Engineer: The target is an IDEAL domain-containing protein from Domibacillus: MIEYKNLSLHLSKDQLKSIVHDLAQQHYLIFWGFDRGTMILNIYHAAANNQFAFVRHRSTMELIYAKIVDDDVLIRLNRTIQFTDQAVQHEKKKTALSKEVRYKELDYYLSELHDYMKQGDMEKIAETKAILASLTTDAS

The starting antibody Fv, with heavy (HC) and light (LC) chains each numbered sequentially, is: VH: QVQLVQSGAEVKKPGASVKVSCKAFGYISTNTITHWVRQAPGQGLEWVGWIDFDNGNTKYAQKFQGRVTMTRDTSISTAYMELSRLRSDDTAVYYCARFYYDPSGRPDVVWGQGTMVTVSS VL: DIQMTQSPSSVSASVGDRVTIACRASQDDVGLYNWYQQRPGKAPQLLIYAVDVLASGVPSRFSGSGSGTDFTLTINSLQPEDFATYYCQQSNFSGSTFGGGTKLEIK

Co-folded model of the target and the binder:
Amino acid sequence: MIEYKNLSLHLSKDQLKSIVHDLAQQHYLIFWGFDRGTMILNIYHAAANNQFAFVRHRSTMELIYAKIVDDDVLIRLNRTIQFTDQAVQHEKKKTALSKEVRYKELDYYLSELHDYMKQGDMEKIAETKAILASLTTDAS
Amino acid sequence: QVQLVQSGAEVKKPGASVKVSCKAFGYISTNTITHWVRQAPGQGLEWVGWIDFDNGNTKYAQKFQGRVTMTRDTSISTAYMELSRLRSDDTAVYYCARFYYDPSGRPDVVWGQGTMVTVSS
Amino acid sequence: DIQMTQSPSSVSASVGDRVTIACRASQDDVGLYNWYQQRPGKAPQLLIYAVDVLASGVPSRFSGSGSGTDFTLTINSLQPEDFATYYCQQSNFSGSTFGGGTKLEIK
């Protein structure tokens, strides 16, 4: 079982139609759900449910979550959209962007800490140190 | 085997409400969606809405928005459809239905037996 | 809501004939396109799932096809038990819609 959270992979309407039709040909039970504004595509085989969550945009369907239990589902998904490669690249890009944002925040608050130390503002020093500590504990 | 059993026939006056129940027996469906479909005498099938049995979310046909409420009680495996402000053209057989994965590994639909709702003055 | 236009509304045919029934969706969208058979006084029964997948127990003389907005049910070599009303259905995230139905009558 593989679970992909926080995806942002855009599919065309035709790509999604192709995936749904291919899986139906393999006798998967396919049905739509809805949860808090997201479209949920359920792909059921035996006792296992493979699940995808989408946000509809004007011209695309944005895949934001995938739970894949059957290797066959993953194989067929990859035939149409190279899902595994795109999911890996998305995680690499998201990790790099998150790290860049954190470095920018660290730089900003380090500069402010320096200024507050020059001013002797003990309350601001303590507040800024707490912020810096929280930014470094989120480094994993 | 999978079975949906609906509540009995109802006769109502215009302006009243009706609540139809649909209880599931046997094999517990893997599909969480229960559909409601109606059919007026001599007419075609008309989709009313669906309810997701797991989270209670609903979708209704635009024609029924504001008049229909679908609920469920997971402890007794029962879905409900309530239609308010009834009029004579709401006279129909009301069905519940669920898609399921039958023992032979094929998609199928189980239907309730239908509930006749008659609206007359 | 998507509209499903089904044609013809009725057809007369003889045992052994080939019959074709058409459905058109008002919009091209991601969805499931099903066909149902309904005999008088009975609940509908699933015939075709997701355009062209035969439901459990459905004879191979039934077939479905289509793409985009245009979908077809075909019955090859019509049998006496096939005289019934047939409905197409589109189902997607936003809900579901049935076609108006096609009554298949013995000639």
């Amino acid at each position: 079982m593989i679970e992909y959270k926080n995806l942002s992979l855009h599919l065309s309407k035709d790509q999604l139609k192709s995936i749904v039709h291919d899986l139906a040909q393999q006798h998967y039970l396919i049905f739509w759900g809805f949860d808090r504004g997201t479209m949920i595509l359920n792909i059921y085989h035996a006792a296992a449910n493979n699940q995808f969550a989408f946000v509809r945009h004007r011209s695309t369907m944005e895949l934001i979550y995938a739970k894949i239990v059957d290797d066959d589902v993953l194989i067929r998904l990859n035939r149409t959209i190279q899902f595994t490669d795109q999911a890996v690249q998305h995680e690499k890009k998201k990790t790099a962007l998150s790290k860049e944002v954190r470095y920018k925040e660290l730089d900003y608050y380090l500069s402010e800490l320096h200024d507050y130390m020059k001013q002797g503002d003990m309350e601001k020093i303590a507040e800024t140190k707490a912020i810096l500590a929280s930014l470094t504990t989120d480094a994993s | 085997q999978v079975q949906l059993v609906q509540s009995g026939a109802e006769v109502k006056k215009p302006g009243a409400s009706v609540k139809v129940s649909c209880k599931a027996f046997g094999y517990i469906s893997t599909n969480t969606i229960t559909h409601w479909v109606r059919q007026a005498p001599g007419q075609g099938l008309e989709w009313v809405g669906w309810i997701d049995f797991d989270n209670g979310n609903t979708k209704y046909a635009q024609k029924f928005q504001g008049r229909v409420t679908m609920t469920r009680d997971t402890s007794i495996s029962t879905a409900y459809m309530e239609l308010s402000r009834l009029r004579s053209d709401d006279t129909a057989v009301y069905y519940c239905a669920r898609f399921y994965y039958d023992p032979s590994g094929r998609p199928d639909v189980v239907w309730g037996q239908g509930t006749m709702v008659t609206v007359s003055s | 809501d998507i509209q499903m236009t089904q044609s013809p509304s009725s057809v007369s045919a003889s045992v052994g004939d080939r019959v074709t029934i058409a459905c058109r969706a008002s919009q091209d969208d991601v969805g499931l396109y099903n066909w149902y058979q309904q005999r008088p006084g009975k609940a509908p029964q699933l015939l075709i799932y997701a355009v062209d997948v035969l439901a459990s127990g459905v004879p191979s003389r039934f077939s479905g096809s289509g793409s985009g907005t245009d979908f077809t049910l075909t019955i090859n070599s019509l049998q006496p038990e096939d005289f019934a009303t047939y409905y197409c259905q589109q189902s997607n995230f936003s809900g579901s819609t049935f076609g108006g139905g096609t009554k298949l009558e013995i000639k």

Analyst: Every structure and outcome here comes from prediction rather than measurement.

Engineer: With LC Asp29→Ser, does the binder become less sticky toward the target?

Analyst: No, it is predicted to be about equally sticky. The aspartate's salt bridge to target Arg56 disappears, and serine only grazes target Lys17. LC Phe93 now rests against that arginine, which may compensate. The starting design remains the incumbent.

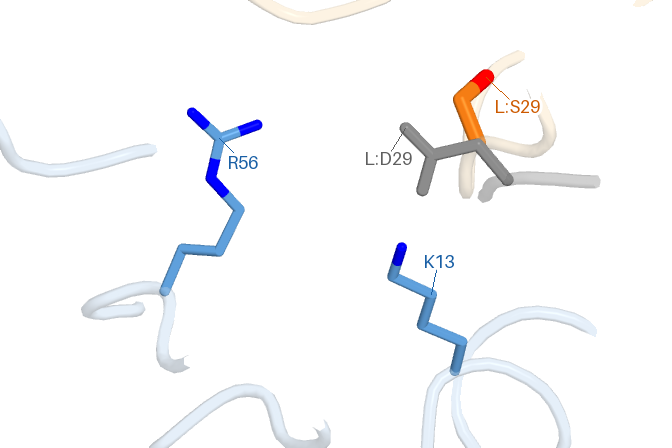
LC Asp29→Ser, with the old side chain in gray, the new one in orange, and target Lys13 and Arg56 in blue. The close-ups each come from a single predicted structure, whose polar contacts are dashed; the description keeps to bonds found in a majority of the models.

Engineer: Is the binder improved by LC Ser94→Asp?

Analyst: It appears so in the model, and this becomes the incumbent. Serine in this CDR-L3 position has no lasting contact, whereas aspartate takes over the salt bridge to target Arg56. LC Asp29 switches to target Lys13, so the gain plausibly comes from giving both positive charges a partner.

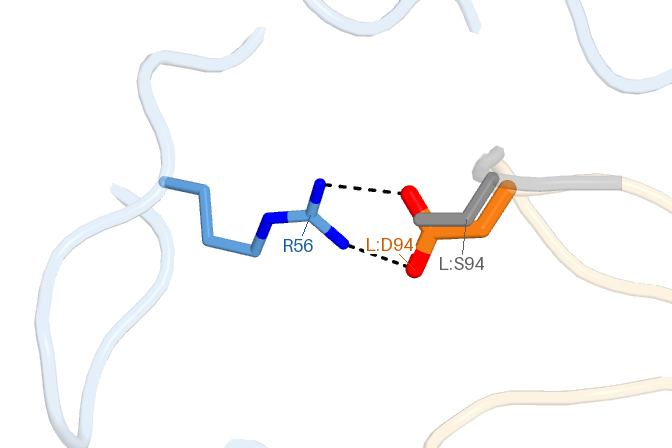
LC Ser94→Asp beside target Arg56.

Engineer: Would the HC Ile33→Asn variant bind less well than the incumbent?

Analyst: No, it is expected to bind better, and it is carried forward. Isoleucine only brushes target Phe31 and Trp32, while asparagine hydrogen-bonds to the backbone of that tryptophan. Several neighboring contacts shift too, but a polar side chain probably suits this strand's backbone better than a branched hydrocarbon.

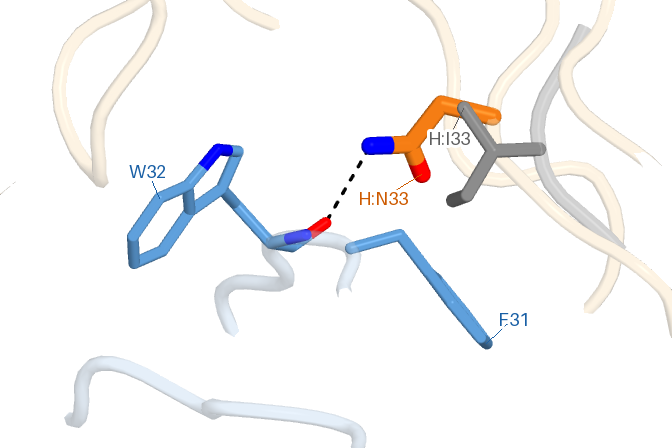
HC Ile33→Asn with target Phe31 and Trp32.

Engineer: Does HC Ser29→Arg make the binder less sticky?

Analyst: No, modelled binding is about the same, so the incumbent stays. Serine lies against target Tyr44 and hydrogen-bonds to it through both backbone and side chain, while arginine hardly reaches it. The contacts don't explain why that loss costs so little.

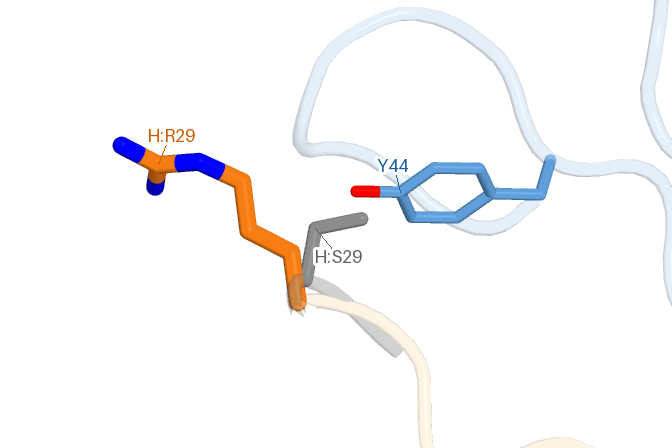
HC Ser29→Arg near target Tyr44.

Engineer: Is HC Asp54→Gly an improvement?

Analyst: It appears not; the prediction hardly changes, and aspartate stays. Neither residue holds a contact with the target, which probably explains the tolerance at this CDR-H2 position.

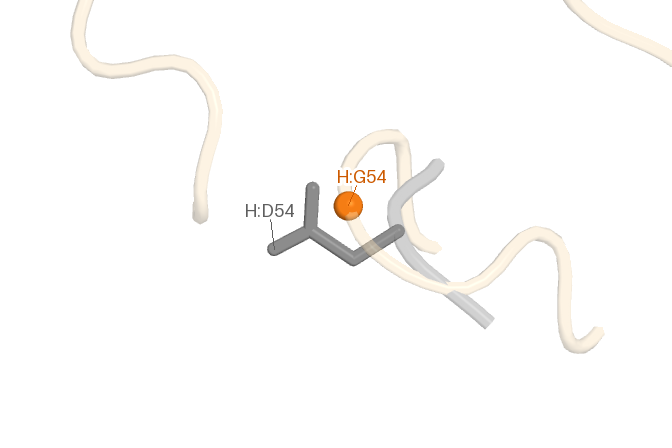
HC Asp54→Gly, with no target residue near enough to draw.

Engineer: Would LC Leu32→Val bind less well than the incumbent?

Analyst: Yes, it is predicted to bind less well, so leucine is kept. Both side chains sit against target Ile30 and Trp32. With valine, however, LC Ser91 loses its hydrogen bond to target Trp32, and LC Tyr49 loses one to the backbone of target Tyr28. The shorter side chain may alter how the light chain settles, and new contacts from HC Tyr101 apparently don't make up for it.

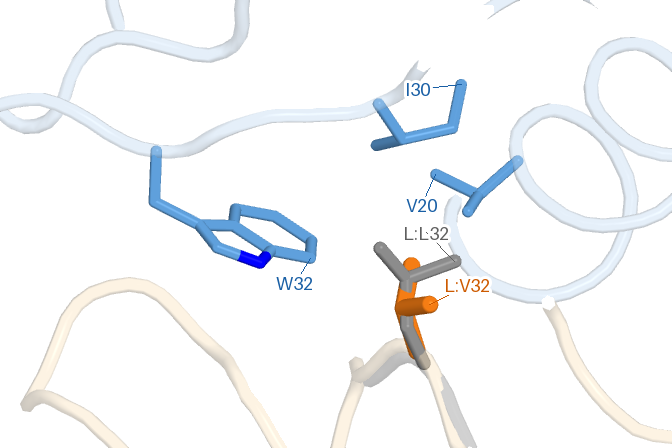
LC Leu32→Val among target Val20, Ile30 and Trp32.

Engineer: With HC Thr30→Met, HC Thr32→Leu and LC Val30→Asp together, is the binder less sticky?

Analyst: Yes, far less sticky by prediction, and none is kept. HC Met30 gives up threonine's contact with target Tyr44, while HC Leu32 preserves the one with target Phe31. LC Val30 nestles against target Lys13, Leu16, Lys17 and Trp32, but aspartate retains only Lys13. A charge is probably costly against that partly greasy patch, though this step cannot isolate one cause.

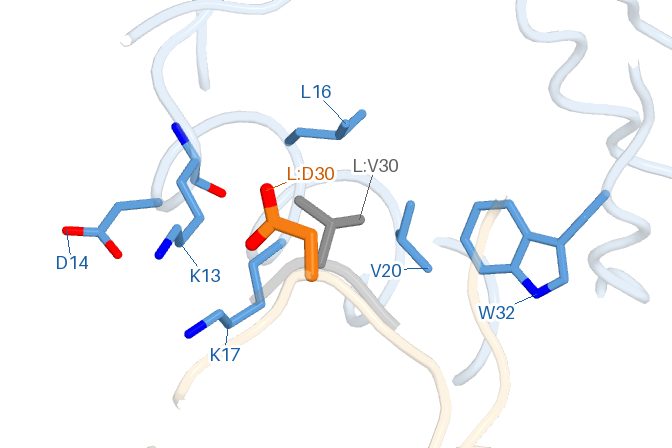
LC Val30→Asp with target Lys13, Asp14, Leu16, Lys17, Val20 and Trp32.

Engineer: Is the binder improved by HC Phe99→Tyr, LC Tyr49→Pro and LC Val53→Lys?

Analyst: It appears not; computed binding worsens greatly, and the incumbent stands. HC position 99 still touches target Leu29, and LC position 53 still touches target Gln25. The framework residue LC Tyr49 leans on target Ala24 and hydrogen-bonds to the backbone of target Tyr28 and Ile30, and proline does none of this. That is the likeliest cause, although the substitutions aren't separated.

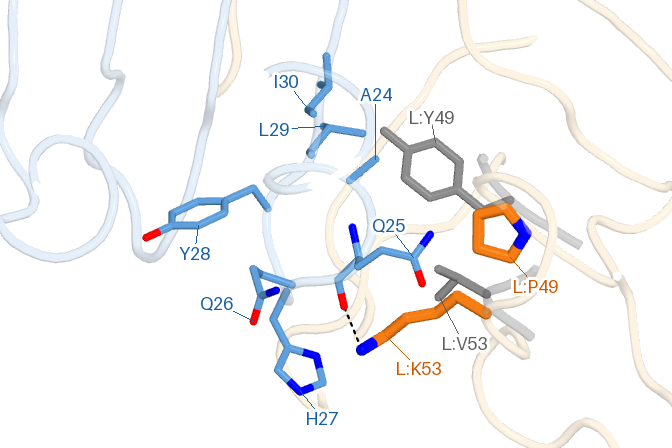
LC Val53→Lys and LC Tyr49→Pro along target residues Ala24 to Ile30.

Engineer: Would the HC Tyr101→Trp variant bind less well?

Analyst: Yes, less well in the model, so it is dropped. This CDR-H3 tyrosine fits against target Leu29, Tyr44, His45 and Ala46 and hydrogen-bonds to the backbone of target His27. Tryptophan instead lies against target His27, Tyr28 and His45, suggesting that the larger ring doesn't fit the original site.

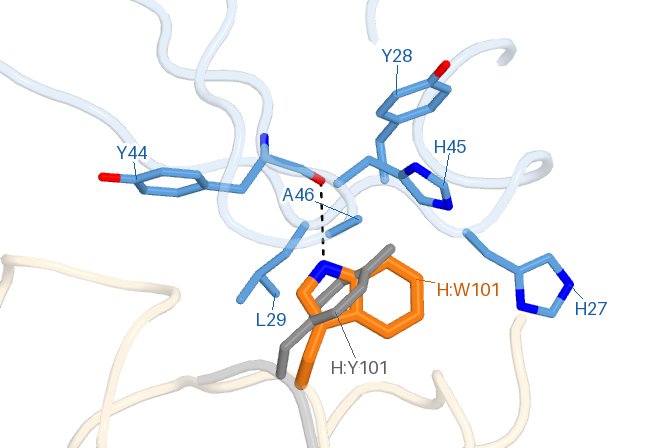
HC Tyr101→Trp with target His27, Tyr28, Leu29, Tyr44, His45 and Ala46.

Engineer: Does LC Ser91→Leu leave the binder less sticky?

Analyst: Yes, predicted binding weakens, and serine stays. Serine hydrogen-bonds to target Trp32, whereas leucine presses against it and bonds through its own backbone. LC Tyr49 also loses its bond to the backbone of target Tyr28, so the added bulk may disturb the surrounding fit.

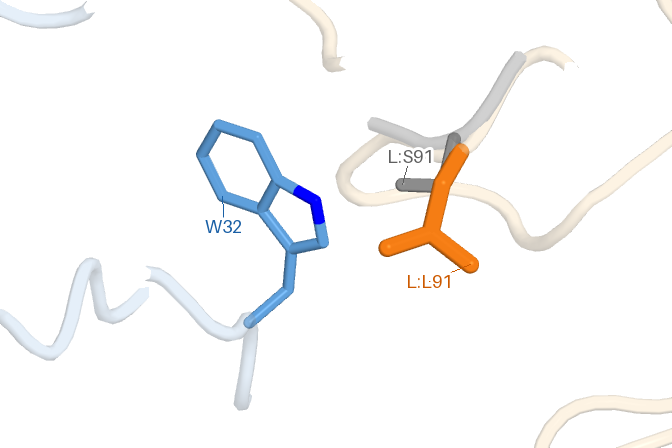
LC Ser91→Leu beside target Trp32.

Engineer: Does HC Asn55→Arg improve the binder?

Analyst: It appears not; expected binding is about level, and the incumbent is unchanged. Asparagine's hydrogen bond to the backbone of target Phe34 gives way to glancing contacts with target Ile40 and Gln51. That bond seems dispensable.

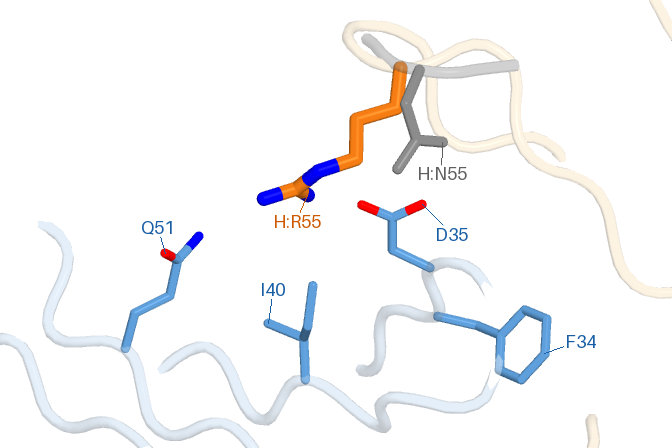
HC Asn55→Arg near target Phe34, Asp35, Ile40 and Gln51.

Engineer: Would a variant with HC Phe99→Pro, HC Tyr101→Leu and LC Asp29→Glu bind less well than the incumbent?

Analyst: No, it is predicted to bind better, and all three are carried forward. HC Leu101 keeps contact with target Leu29, Tyr44 and His45, without tyrosine's hydrogen bond. HC Pro99 has less contact with target Leu29 than phenylalanine does, and LC Glu29, like the incumbent's aspartate, only skims target Lys13 and Lys17. LC Asn92 gains contact with target Trp32. A slimmer CDR-H3 may settle more easily, but no single substitution can take the credit.

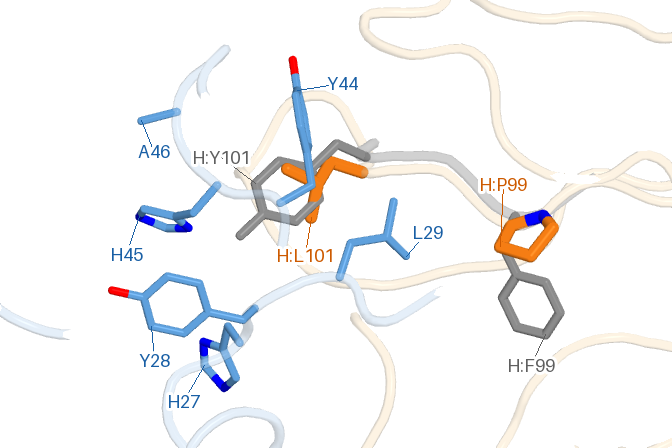
HC Tyr101→Leu and HC Phe99→Pro with target His27 to Leu29 and Tyr44 to Ala46.

Engineer: With HC Asn33→Ser, does the binder become less sticky?

Analyst: No, it is modelled as about equally sticky, and asparagine stays. Serine loses the bond to the backbone of target Trp32 and only brushes that residue and target Phe31. Asparagine's earlier advantage may therefore owe more to replacing isoleucine with something small and polar than to that particular bond.

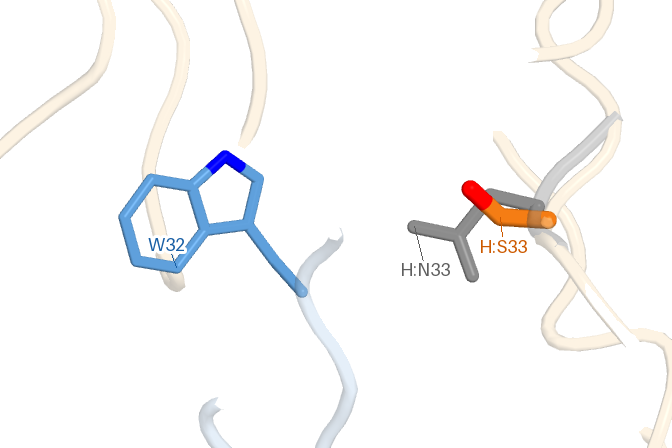
HC Asn33→Ser next to target Trp32.

Engineer: Is the binder improved by HC Thr32→Ser, HC Asp54→Gly and HC Pro103→Lys?

Analyst: It appears not; computed binding is much the same, so none is adopted. Serine rests on target Phe31 as threonine does, and the other two positions make no lasting target contact before or after.

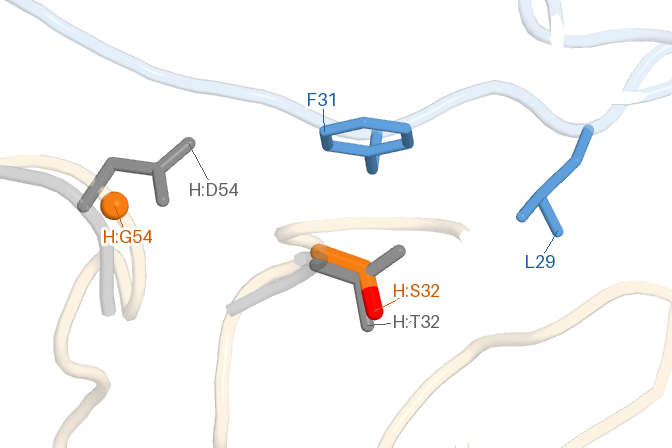
HC Thr32→Ser and HC Asp54→Gly with target Leu29 and Phe31.

Engineer: Would LC Val30→Ile bind less well than the incumbent?

Analyst: No, about as well by prediction, and valine stays. Both lie against target Lys13, Leu16 and Lys17, so this helix surface seems to accept an extra carbon without rewarding it.

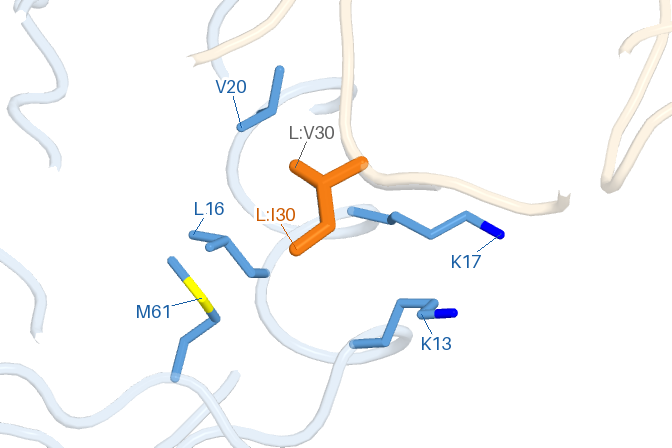
LC Val30→Ile with target Lys13, Leu16, Lys17, Val20 and Met61.

Engineer: Which design is best overall?

Analyst: The one carrying HC Ile33→Asn, HC Phe99→Pro, HC Tyr101→Leu, LC Asp29→Glu and LC Ser94→Asp. Its interface is modelled with confidence, and it is predicted to bind far better than the start: VH: QVQLVQSGAEVKKPGASVKVSCKAFGYISTNTNTHWVRQAPGQGLEWVGWIDFDNGNTKYAQKFQGRVTMTRDTSISTAYMELSRLRSDDTAVYYCARPYLDPSGRPDVVWGQGTMVTVSS VL: DIQMTQSPSSVSASVGDRVTIACRASQDEVGLYNWYQQRPGKAPQLLIYAVDVLASGVPSRFSGSGSGTDFTLTINSLQPEDFATYYCQQSNFDGSTFGGGTKLEIK

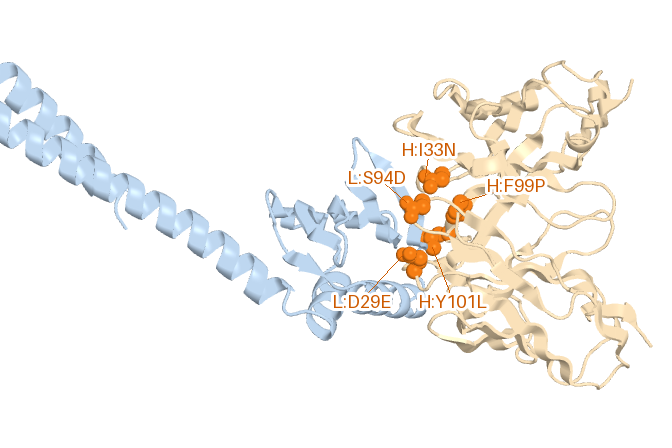
The whole final complex, with the target in pale blue, the binder in pale orange, and side chains that differ from the start as orange spheres.

Engineer: What does this target want from a binder?

Analyst: On the light chain, the predictions favor an acid at LC 94 facing target Arg56, leucine over valine at LC 32 against target Ile30 and Trp32, and a small hydrogen-bonding residue at LC 91. They also point to valine or isoleucine at LC 30 against the target helix, and tyrosine at LC 49 to reach the target backbone, though the losses at those two positions come from combined substitutions.

On the heavy chain, they favor a small polar residue at HC 33 beside target Trp32, and a moderately sized hydrophobic one at HC 101 against target Leu29, Tyr44 and His45. HC 29, 54 and 55 tolerate the substitutions tried. The predictions argue against tryptophan at HC 101 and leucine at LC 91, and probably against aspartate at LC 30 and proline at LC 49.